# Mutational analysis of a minibinder against a Streptomyces antitoxin

The target was a prevent-host-death family antitoxin from a Streptomyces type II toxin-antitoxin system, possibly one domain of the full protein.

Target sequence: MPNDALRDPSEHLRLHWGEVLADAAHRGVHREVTRNDRVVAVFVPPDWYATARRTHPAPQPQSWTSRAGREDLTRVLDAVEYEGAHATITRYGRPAAAVVPTAWYESATAASRSDDDSRS

Starting binder sequence: SSEIKEYAYRIMELFEREGDEELDRLKREMKELEKGNPEEYERRKREYEELSRRMDEIDRRFQEFLDRLQ

Structure prediction before any mutation:
């Protein structure tokens, strides 16, 4: 599943915001976000994020409403890329997605792949 | 009830997409008007703020609807 992550420019996410959030929240979609063809953040399902942060320490995420996150997506992405921040985006009072640094994401998914959990 | 929730989310997604497109249109018009047409700029700004408030209210009502379906 993470190997099948989508990859889209940040403006695509802003223009298709409702679908992006629904994909994360209800369809388990992971989505890498690019600026100038470089991945700067990953949008992840909130349940996946809650599980991943139990084994991969993360700072307290910044909380954003869906509308504020869309209006100010550049600021969300800048905090993630340049400051290593994590963010959560809520919609209708419920978590819809988390936004995480690419390095943290790659570390979290590499550990999952190693564990494949063959032993349990 | 999860089928009802999924259907309701899809309807809200379509509604919010149309609202977001209109907010984006208003923002583009404001950017074009910013230099040299302050009266029209302010009118578009008021329209933007009004639409934004309406979308927030509908989101809140939808949250209340979802809470009642539990």
């Amino acid at each position: 599943m993470p190997n099948d992550a989508l990859r889209d420019p940040s403006e695509h996410l802003r223009l298709h915001w409702g679908e992006v959030l629904a994909d994360a929240a209800h369809r388990g979609v992971h989505r890498e976000v690019t600026r100038n063809d470089r991945v700067v953040a990953v949008f992840v399902p909130p349940d996946w994020y809650a599980t991943a942060r139990r084994t991969h320490p993360a700072p307290q995420p910044q909380s954003w409403t869906s509308r504020a996150g869309r209006e100010d997506l550049t600021r969300v992405l800048d905090a993630v890329e340049y400051e290593g921040a994590h963010a959560t985006i809520t919609r209708y009072g419920r978590p819809a997605a988390a936004v995480v640094p690419t390095a943290w994401y790659e570390s979290a998914t590499a550990a999952s792949r190693s564990d494949d959990d063959s032993r349990s | 009830s999860s089928e009802i929730k999924e259907y309701a989310y899809r309807i809200m997604e379509l509604f919010e997409r149309e609202g977001d497109e209109e907010l984006d249109r208003l923002k583009r018009e404001m950017k074009e008007l910013e230099k040299g047409n302050p009266e029209e700029y302010e009118r578009r700004k008021r329209e933007y703020e009004e639409l934004s408030r309406r979308m927030d209210e509908i989101d809140r009502r939808f949250q209340e609807f979802l809470d009642r379906l539990q």

The target site comprised helical residues Arg14, Trp17, Gly18, Ser66, Arg67, Arg70 and Glu71, strand residues Thr65, Arg91 and Arg94, and loop residues Tyr92 and Gly93. The 70-residue binder faced it with two helices. All structures and binding outcomes here are predictions, unsupported by experimental measurements.

Each mutant was compared with the parent sequence, the best design at that point. Mutated positions always belong to the binder.

## 1. Asp24→Ser

Asp24→Ser in helix 1 was computed to be unfavorable. Salt bridges to target Arg14 and Arg70 gave way to a hydrogen bond with Arg70, suggesting that these arginines prefer a carboxylate to a neutral hydroxyl.

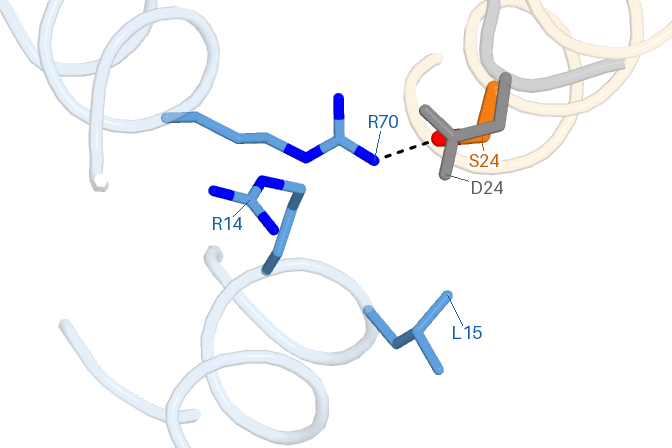
Asp24→Ser, with the old side chain gray, the new one orange, and target Arg14, Leu15 and Arg70 blue. Only one of the repeated predictions is pictured each time, with dashes for its possible hydrogen bonds; only those that persist from model to model count as bonds in the text.

## 2. Arg17→Lys

With Arg17→Lys in helix 1, predicted affinity rose. Arginine had no persistent target contact, and lysine only grazed target Leu15 and His16, so the contacts hardly explain the gain. This mutant became the parent sequence.

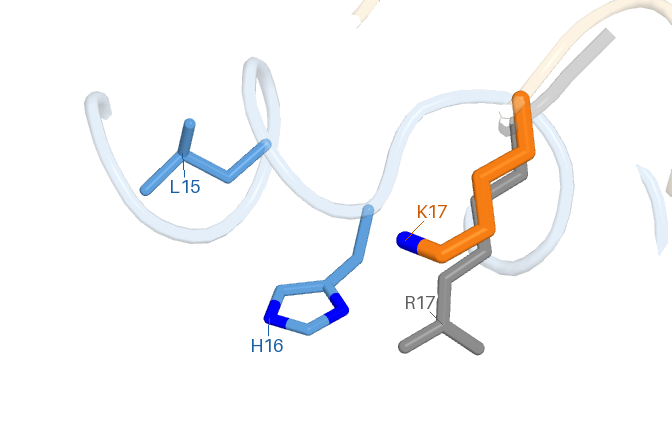
Arg17→Lys beside target Leu15 and His16.

## 3. Lys17→Asn

Lys17→Asn lowered predicted affinity. In place of lysine's glancing contacts, asparagine hydrogen-bonded to target Arg91. The binder shifted, however, and its Glu16 and Gln63 lost hydrogen bonds to target Tyr92 and Gly93, respectively, which may have outweighed the new bond.

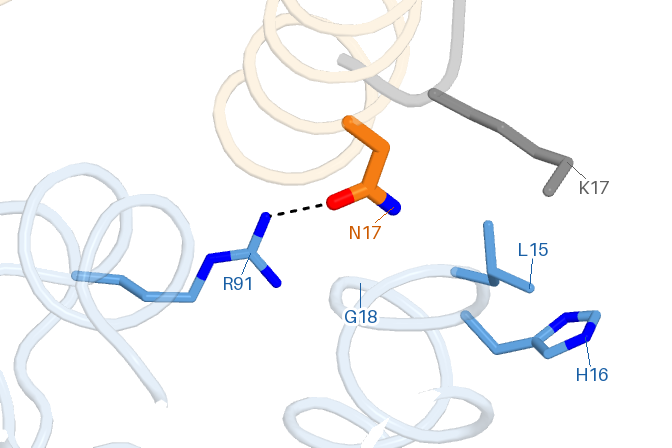
Lys17→Asn with target Leu15, His16, Gly18 and Arg91.

## 4. Asp20→Gly/Leu66→Met

Asp20→Gly/Leu66→Met was computed to be strongly unfavorable. Asp20 in helix 1 had formed a salt bridge with target Arg70, while Leu66 in helix 2 had rested against target Tyr92 and Arg94. The mutant could not be placed reliably, and neither mutation can be blamed alone.

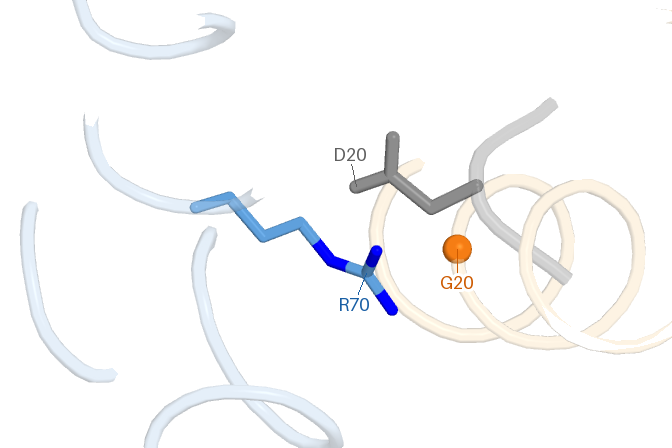
Asp20→Gly beside target Arg70.

## 5. Glu16→Lys

With Glu16→Lys in helix 1, predicted affinity fell. Glutamate had paired with target Arg91 and hydrogen-bonded to Tyr92, whereas lysine put a positive charge near Arg91. Binder Glu13 took over both bonds, apparently without offsetting the repulsion.

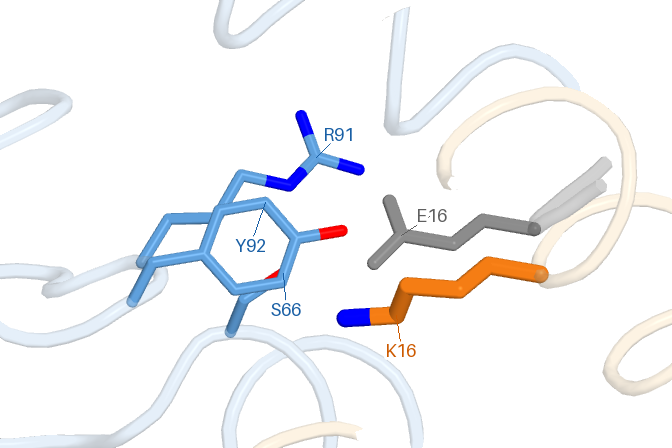
Glu16→Lys with target Ser66, Arg91 and Tyr92.

## 6. Asp56→Tyr

Asp56→Tyr in helix 2 made predicted affinity fall sharply. Aspartate had formed a salt bridge with target Arg67, and the mutant had no dependable binding geometry. A bulky, neutral ring probably could not replace that compact charge pair.

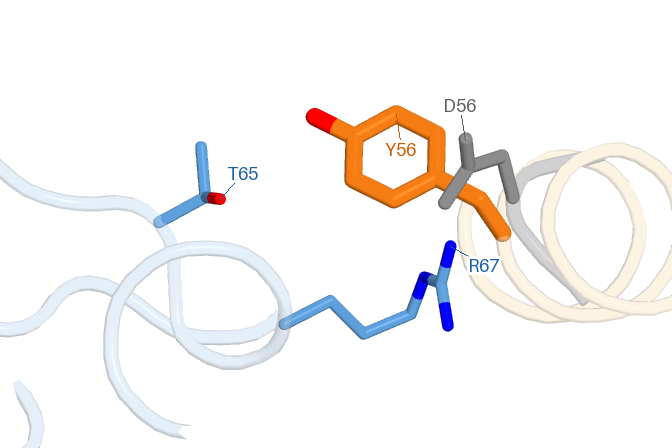
Asp56→Tyr, overlaid on the earlier design's pose, with target Thr65 and Arg67.

## 7. Tyr48→Asn

Tyr48→Asn in helix 2 was computed to be highly unfavorable. Tyrosine had hydrogen-bonded to target Glu71, but asparagine made no lasting contact. Although also a hydrogen-bond donor, it was presumably too short to span the gap.

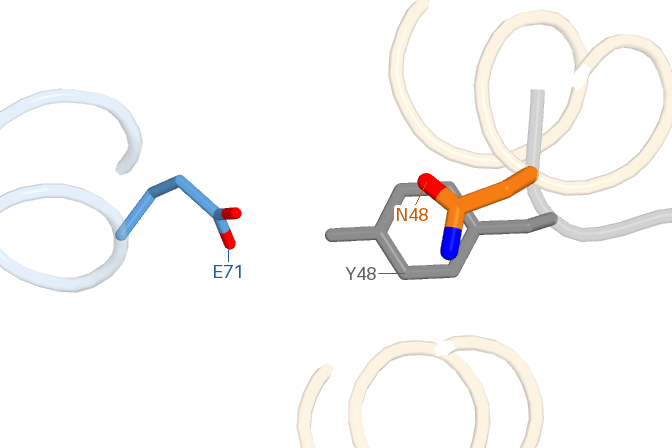
Tyr48→Asn with target Glu71.

## 8. Leu66→Met/Asp67→Pro

For Leu66→Met/Asp67→Pro, near the end of helix 2, predicted affinity fell steeply. Leucine's packing against target Tyr92 and Arg94 and aspartate's salt bridge to Arg94 disappeared, and the binder shifted. Proline may have disrupted the helix, though its effect was not separated from methionine's.

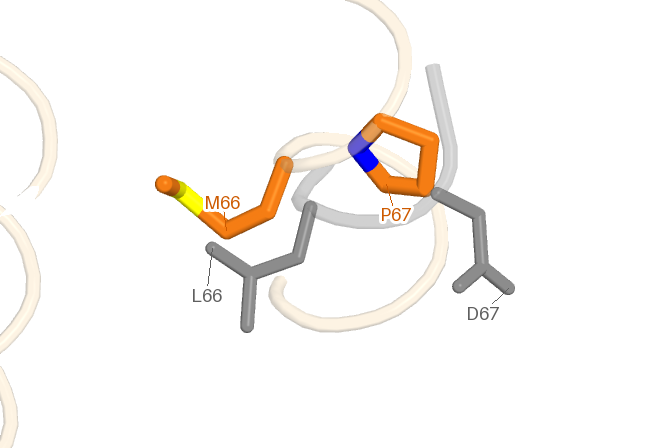
Leu66→Met/Asp67→Pro, with the old binder overlaid on the new pose.

## 9. Leu66→Pro

Leu66→Pro was computed to be very unfavorable. Leucine had lain against target Tyr92 and Arg94, and with proline no reliable complex was modelled. Proline lacks both leucine's reach and a backbone amide hydrogen, so packing and helix stability may both have suffered.

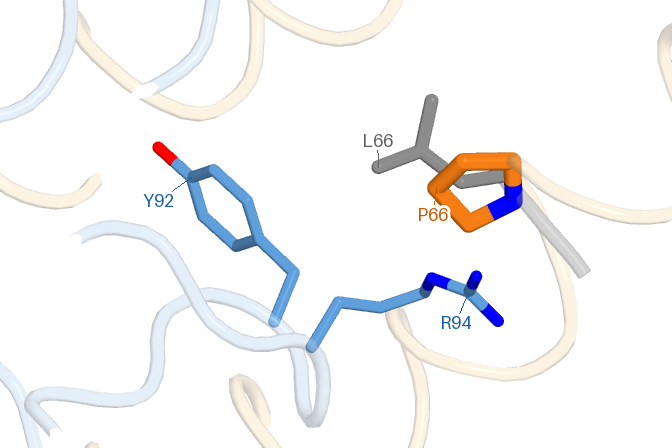
Leu66→Pro with target Tyr92 and Arg94.

## 10. Leu66→Lys/Asp67→Arg

Leu66→Lys/Asp67→Arg caused a large fall in predicted affinity. Both positions left the target's Tyr92 and Arg94 region as the binder docked differently. Lysine met target Glu19, and arginine paired with target Asp23 while lying near the like-charged Arg27. Repulsion from Arg94 plausibly disfavored the original arrangement.

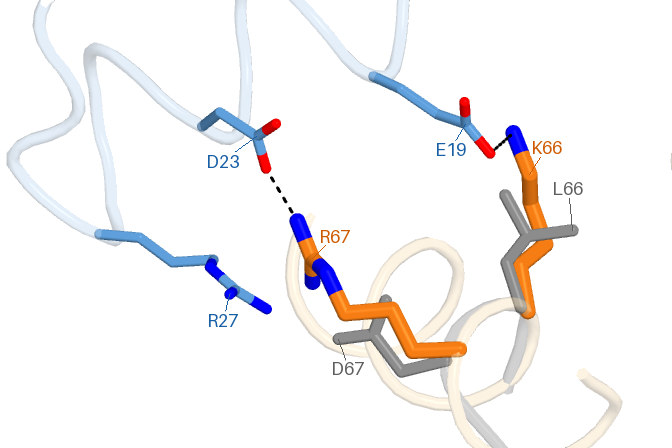
Leu66→Lys/Asp67→Arg with target Glu19, Asp23 and Arg27, the old binder overlaid on the new pose.

## 11. Met12→Val/Phe62→Val

Met12→Val/Phe62→Val, one mutation in each helix, was computed to be unfavorable. Both positions still touched target Tyr92, but binder Glu16 lost its hydrogen bond and packing there. The smaller, branched valines may have enclosed the ring less well or weakened the helices.

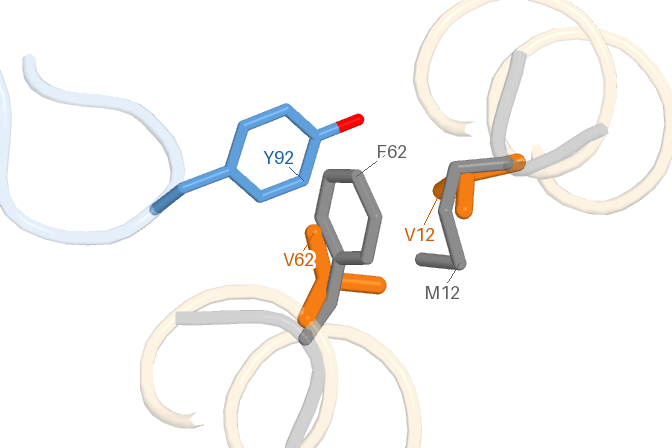
Met12→Val/Phe62→Val with target Tyr92.

## 12. Asp20→Phe/Gln63→Ala

With Asp20→Phe/Gln63→Ala, predicted affinity rose. Position 20 exchanged its salt bridge to target Arg70 for packing against Trp17, Arg67 and Arg70. In helix 2, alanine kept glutamine's contact with target Tyr92 but lost the hydrogen bond to the Gly93 backbone. Binder Leu23 also gained contact with target Arg67.

An aromatic ring can lie against tryptophan and arginine side chains, which may explain the gain, but neither mutation was tested alone. Both were carried forward.

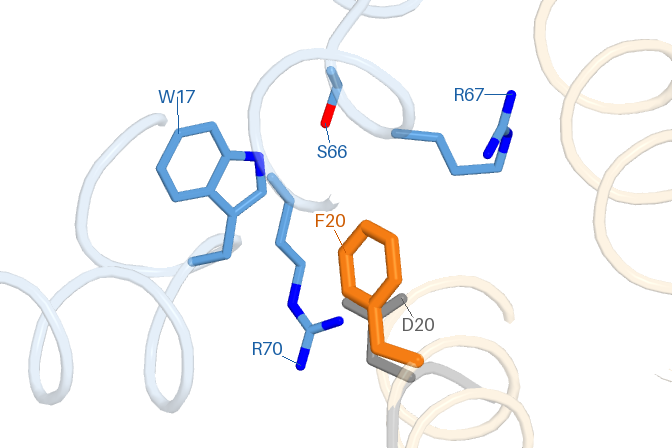
Asp20→Phe with target Trp17, Ser66, Arg67 and Arg70.

## 13. Asp59→Glu

Asp59→Glu in helix 2 was computed to be unfavorable. Glutamate retained the packing and hydrogen bond to the backbone at target Tyr92, and also reached Arg91. Binder Glu16 and Leu23 lost their respective contacts with target Ser66 and Arg67, so the extra length may have disturbed the fit.

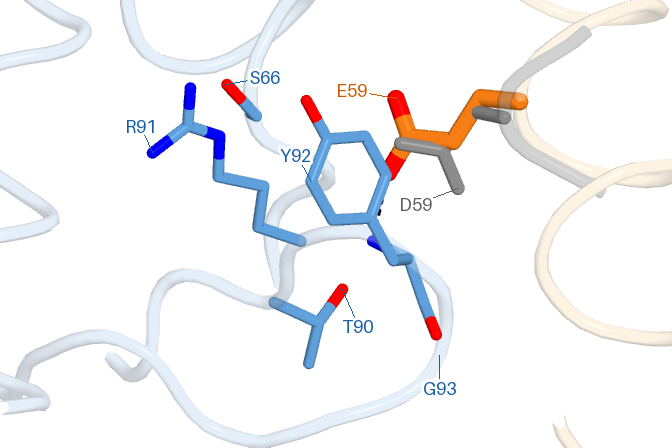
Asp59→Glu with target Ser66, Thr90, Arg91, Tyr92 and Gly93.

## 14. Phe62→Trp

Phe62→Trp left predicted affinity essentially unchanged. Either ring lay against target Tyr92, suggesting that this helix 2 position has room for a larger aromatic group but gains little from it. Phenylalanine was retained.

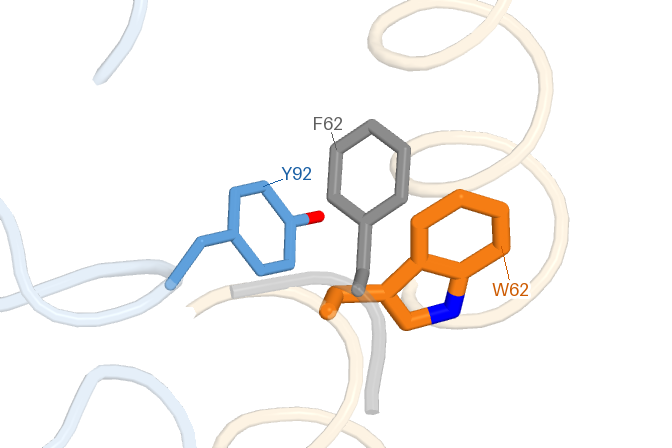
Phe62→Trp beside target Tyr92.

## 15. Asp59→Ser

Asp59→Ser was computed to be roughly neutral and was not kept. Serine merely brushed target Tyr92, without aspartate's hydrogen bond to its backbone. Taken with the glutamate mutant, this suggests that a short side chain mattered more here than the charge or that bond.

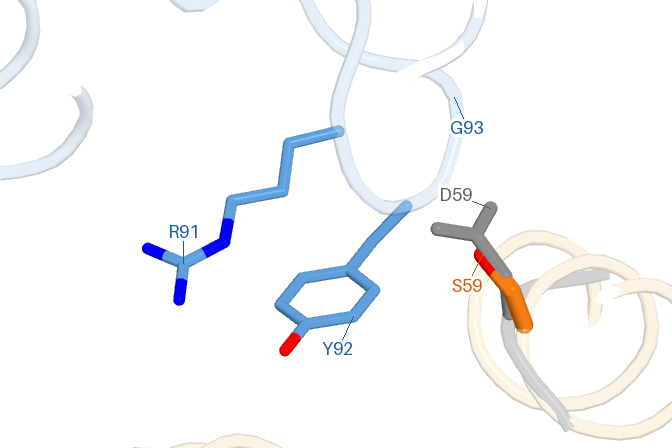
Asp59→Ser with target Arg91, Tyr92 and Gly93.

## 16. Ser52→Thr

After Ser52→Thr in helix 2, predicted affinity held about steady. Both residues sat against target Arg67, and the added methyl group seemed to offer no advantage. The parent sequence kept serine.

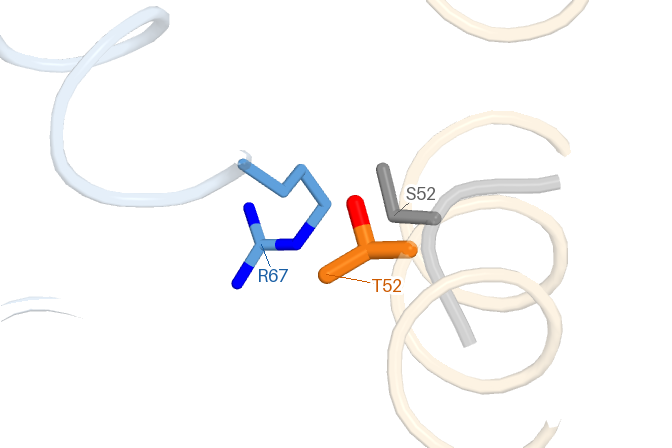
Ser52→Thr beside target Arg67.

## 17. Glu21→Pro

Glu21→Pro in helix 1 was computed to be favorable and entered the parent sequence. Neither residue contacted the target consistently, so the effect was probably indirect. Binder Ala8 and Ile11 replaced Tyr9 and Met12 against target Tyr92, perhaps because proline altered the course of the helix.

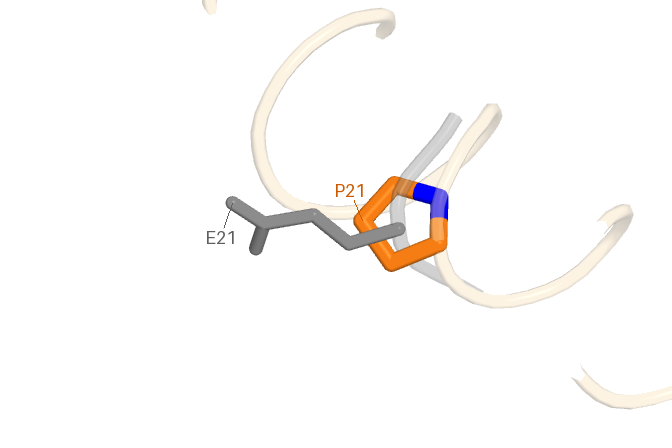
Close-up of Glu21→Pro.

## 18. Ala8→Leu

With Ala8→Leu in helix 1, predicted affinity fell sharply. Alanine had nestled against target Tyr92 and hydrogen-bonded to it through the binder backbone, whereas leucine made no stable contact. Binder Ile11 left Tyr92, and Tyr9 and Met12 returned. The close approach probably required a small side chain.

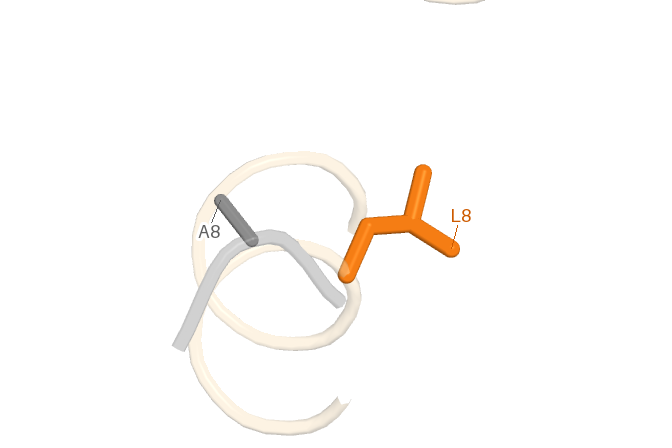
Ala8→Leu, with the old binder overlaid on the new pose.

## The final design and the target's preferences

The best design carried Arg17→Lys/Asp20→Phe/Glu21→Pro/Gln63→Ala, and its predicted affinity was far above that of the starting binder.

Final sequence: SSEIKEYAYRIMELFEKEGFPELDRLKREMKELEKGNPEEYERRKREYEELSRRMDEIDRRFAEFLDRLQ

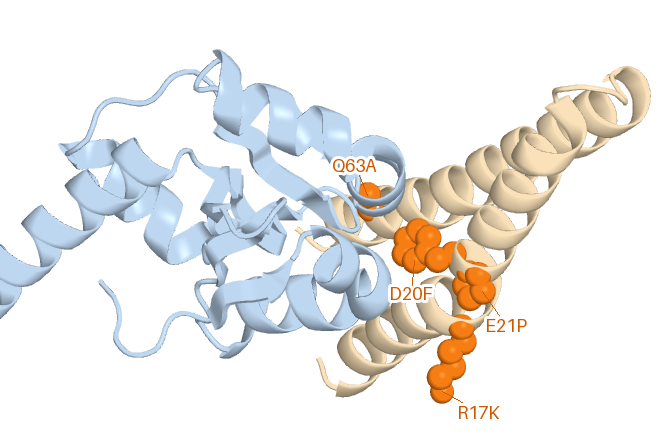
The final complex, with the target pale blue, the binder pale orange and side chains that differ from the start as orange spheres.

The predictions favor acidic binder residues facing the target's arginines: Asp24 for Arg14 and Arg70, Asp56 for Arg67, and Asp67 for Arg94, although Asp67 was never mutated alone. They also favor a long hydrogen-bond donor, binder Tyr48, opposite target Glu71. An aromatic ring at position 20 appears to suit target Trp17, Arg67 and Arg70, at least in combination with binder Ala63.

Around target Tyr92, the preferred binder surface is largely nonpolar, with a small Ala8, an aromatic residue at 62, and Ile11, Ala63 and Leu66. Position 59 accepts a short side chain, either aspartate or serine. Binder Lys17 and Pro21 are favored despite making little or no direct contact.

The predictions argue against positive charge near target Arg91 or Arg94, greater bulk at binder positions 8, 56 or 59, a short side chain at 48, paired valines at 12 and 62, and proline near the end of helix 2.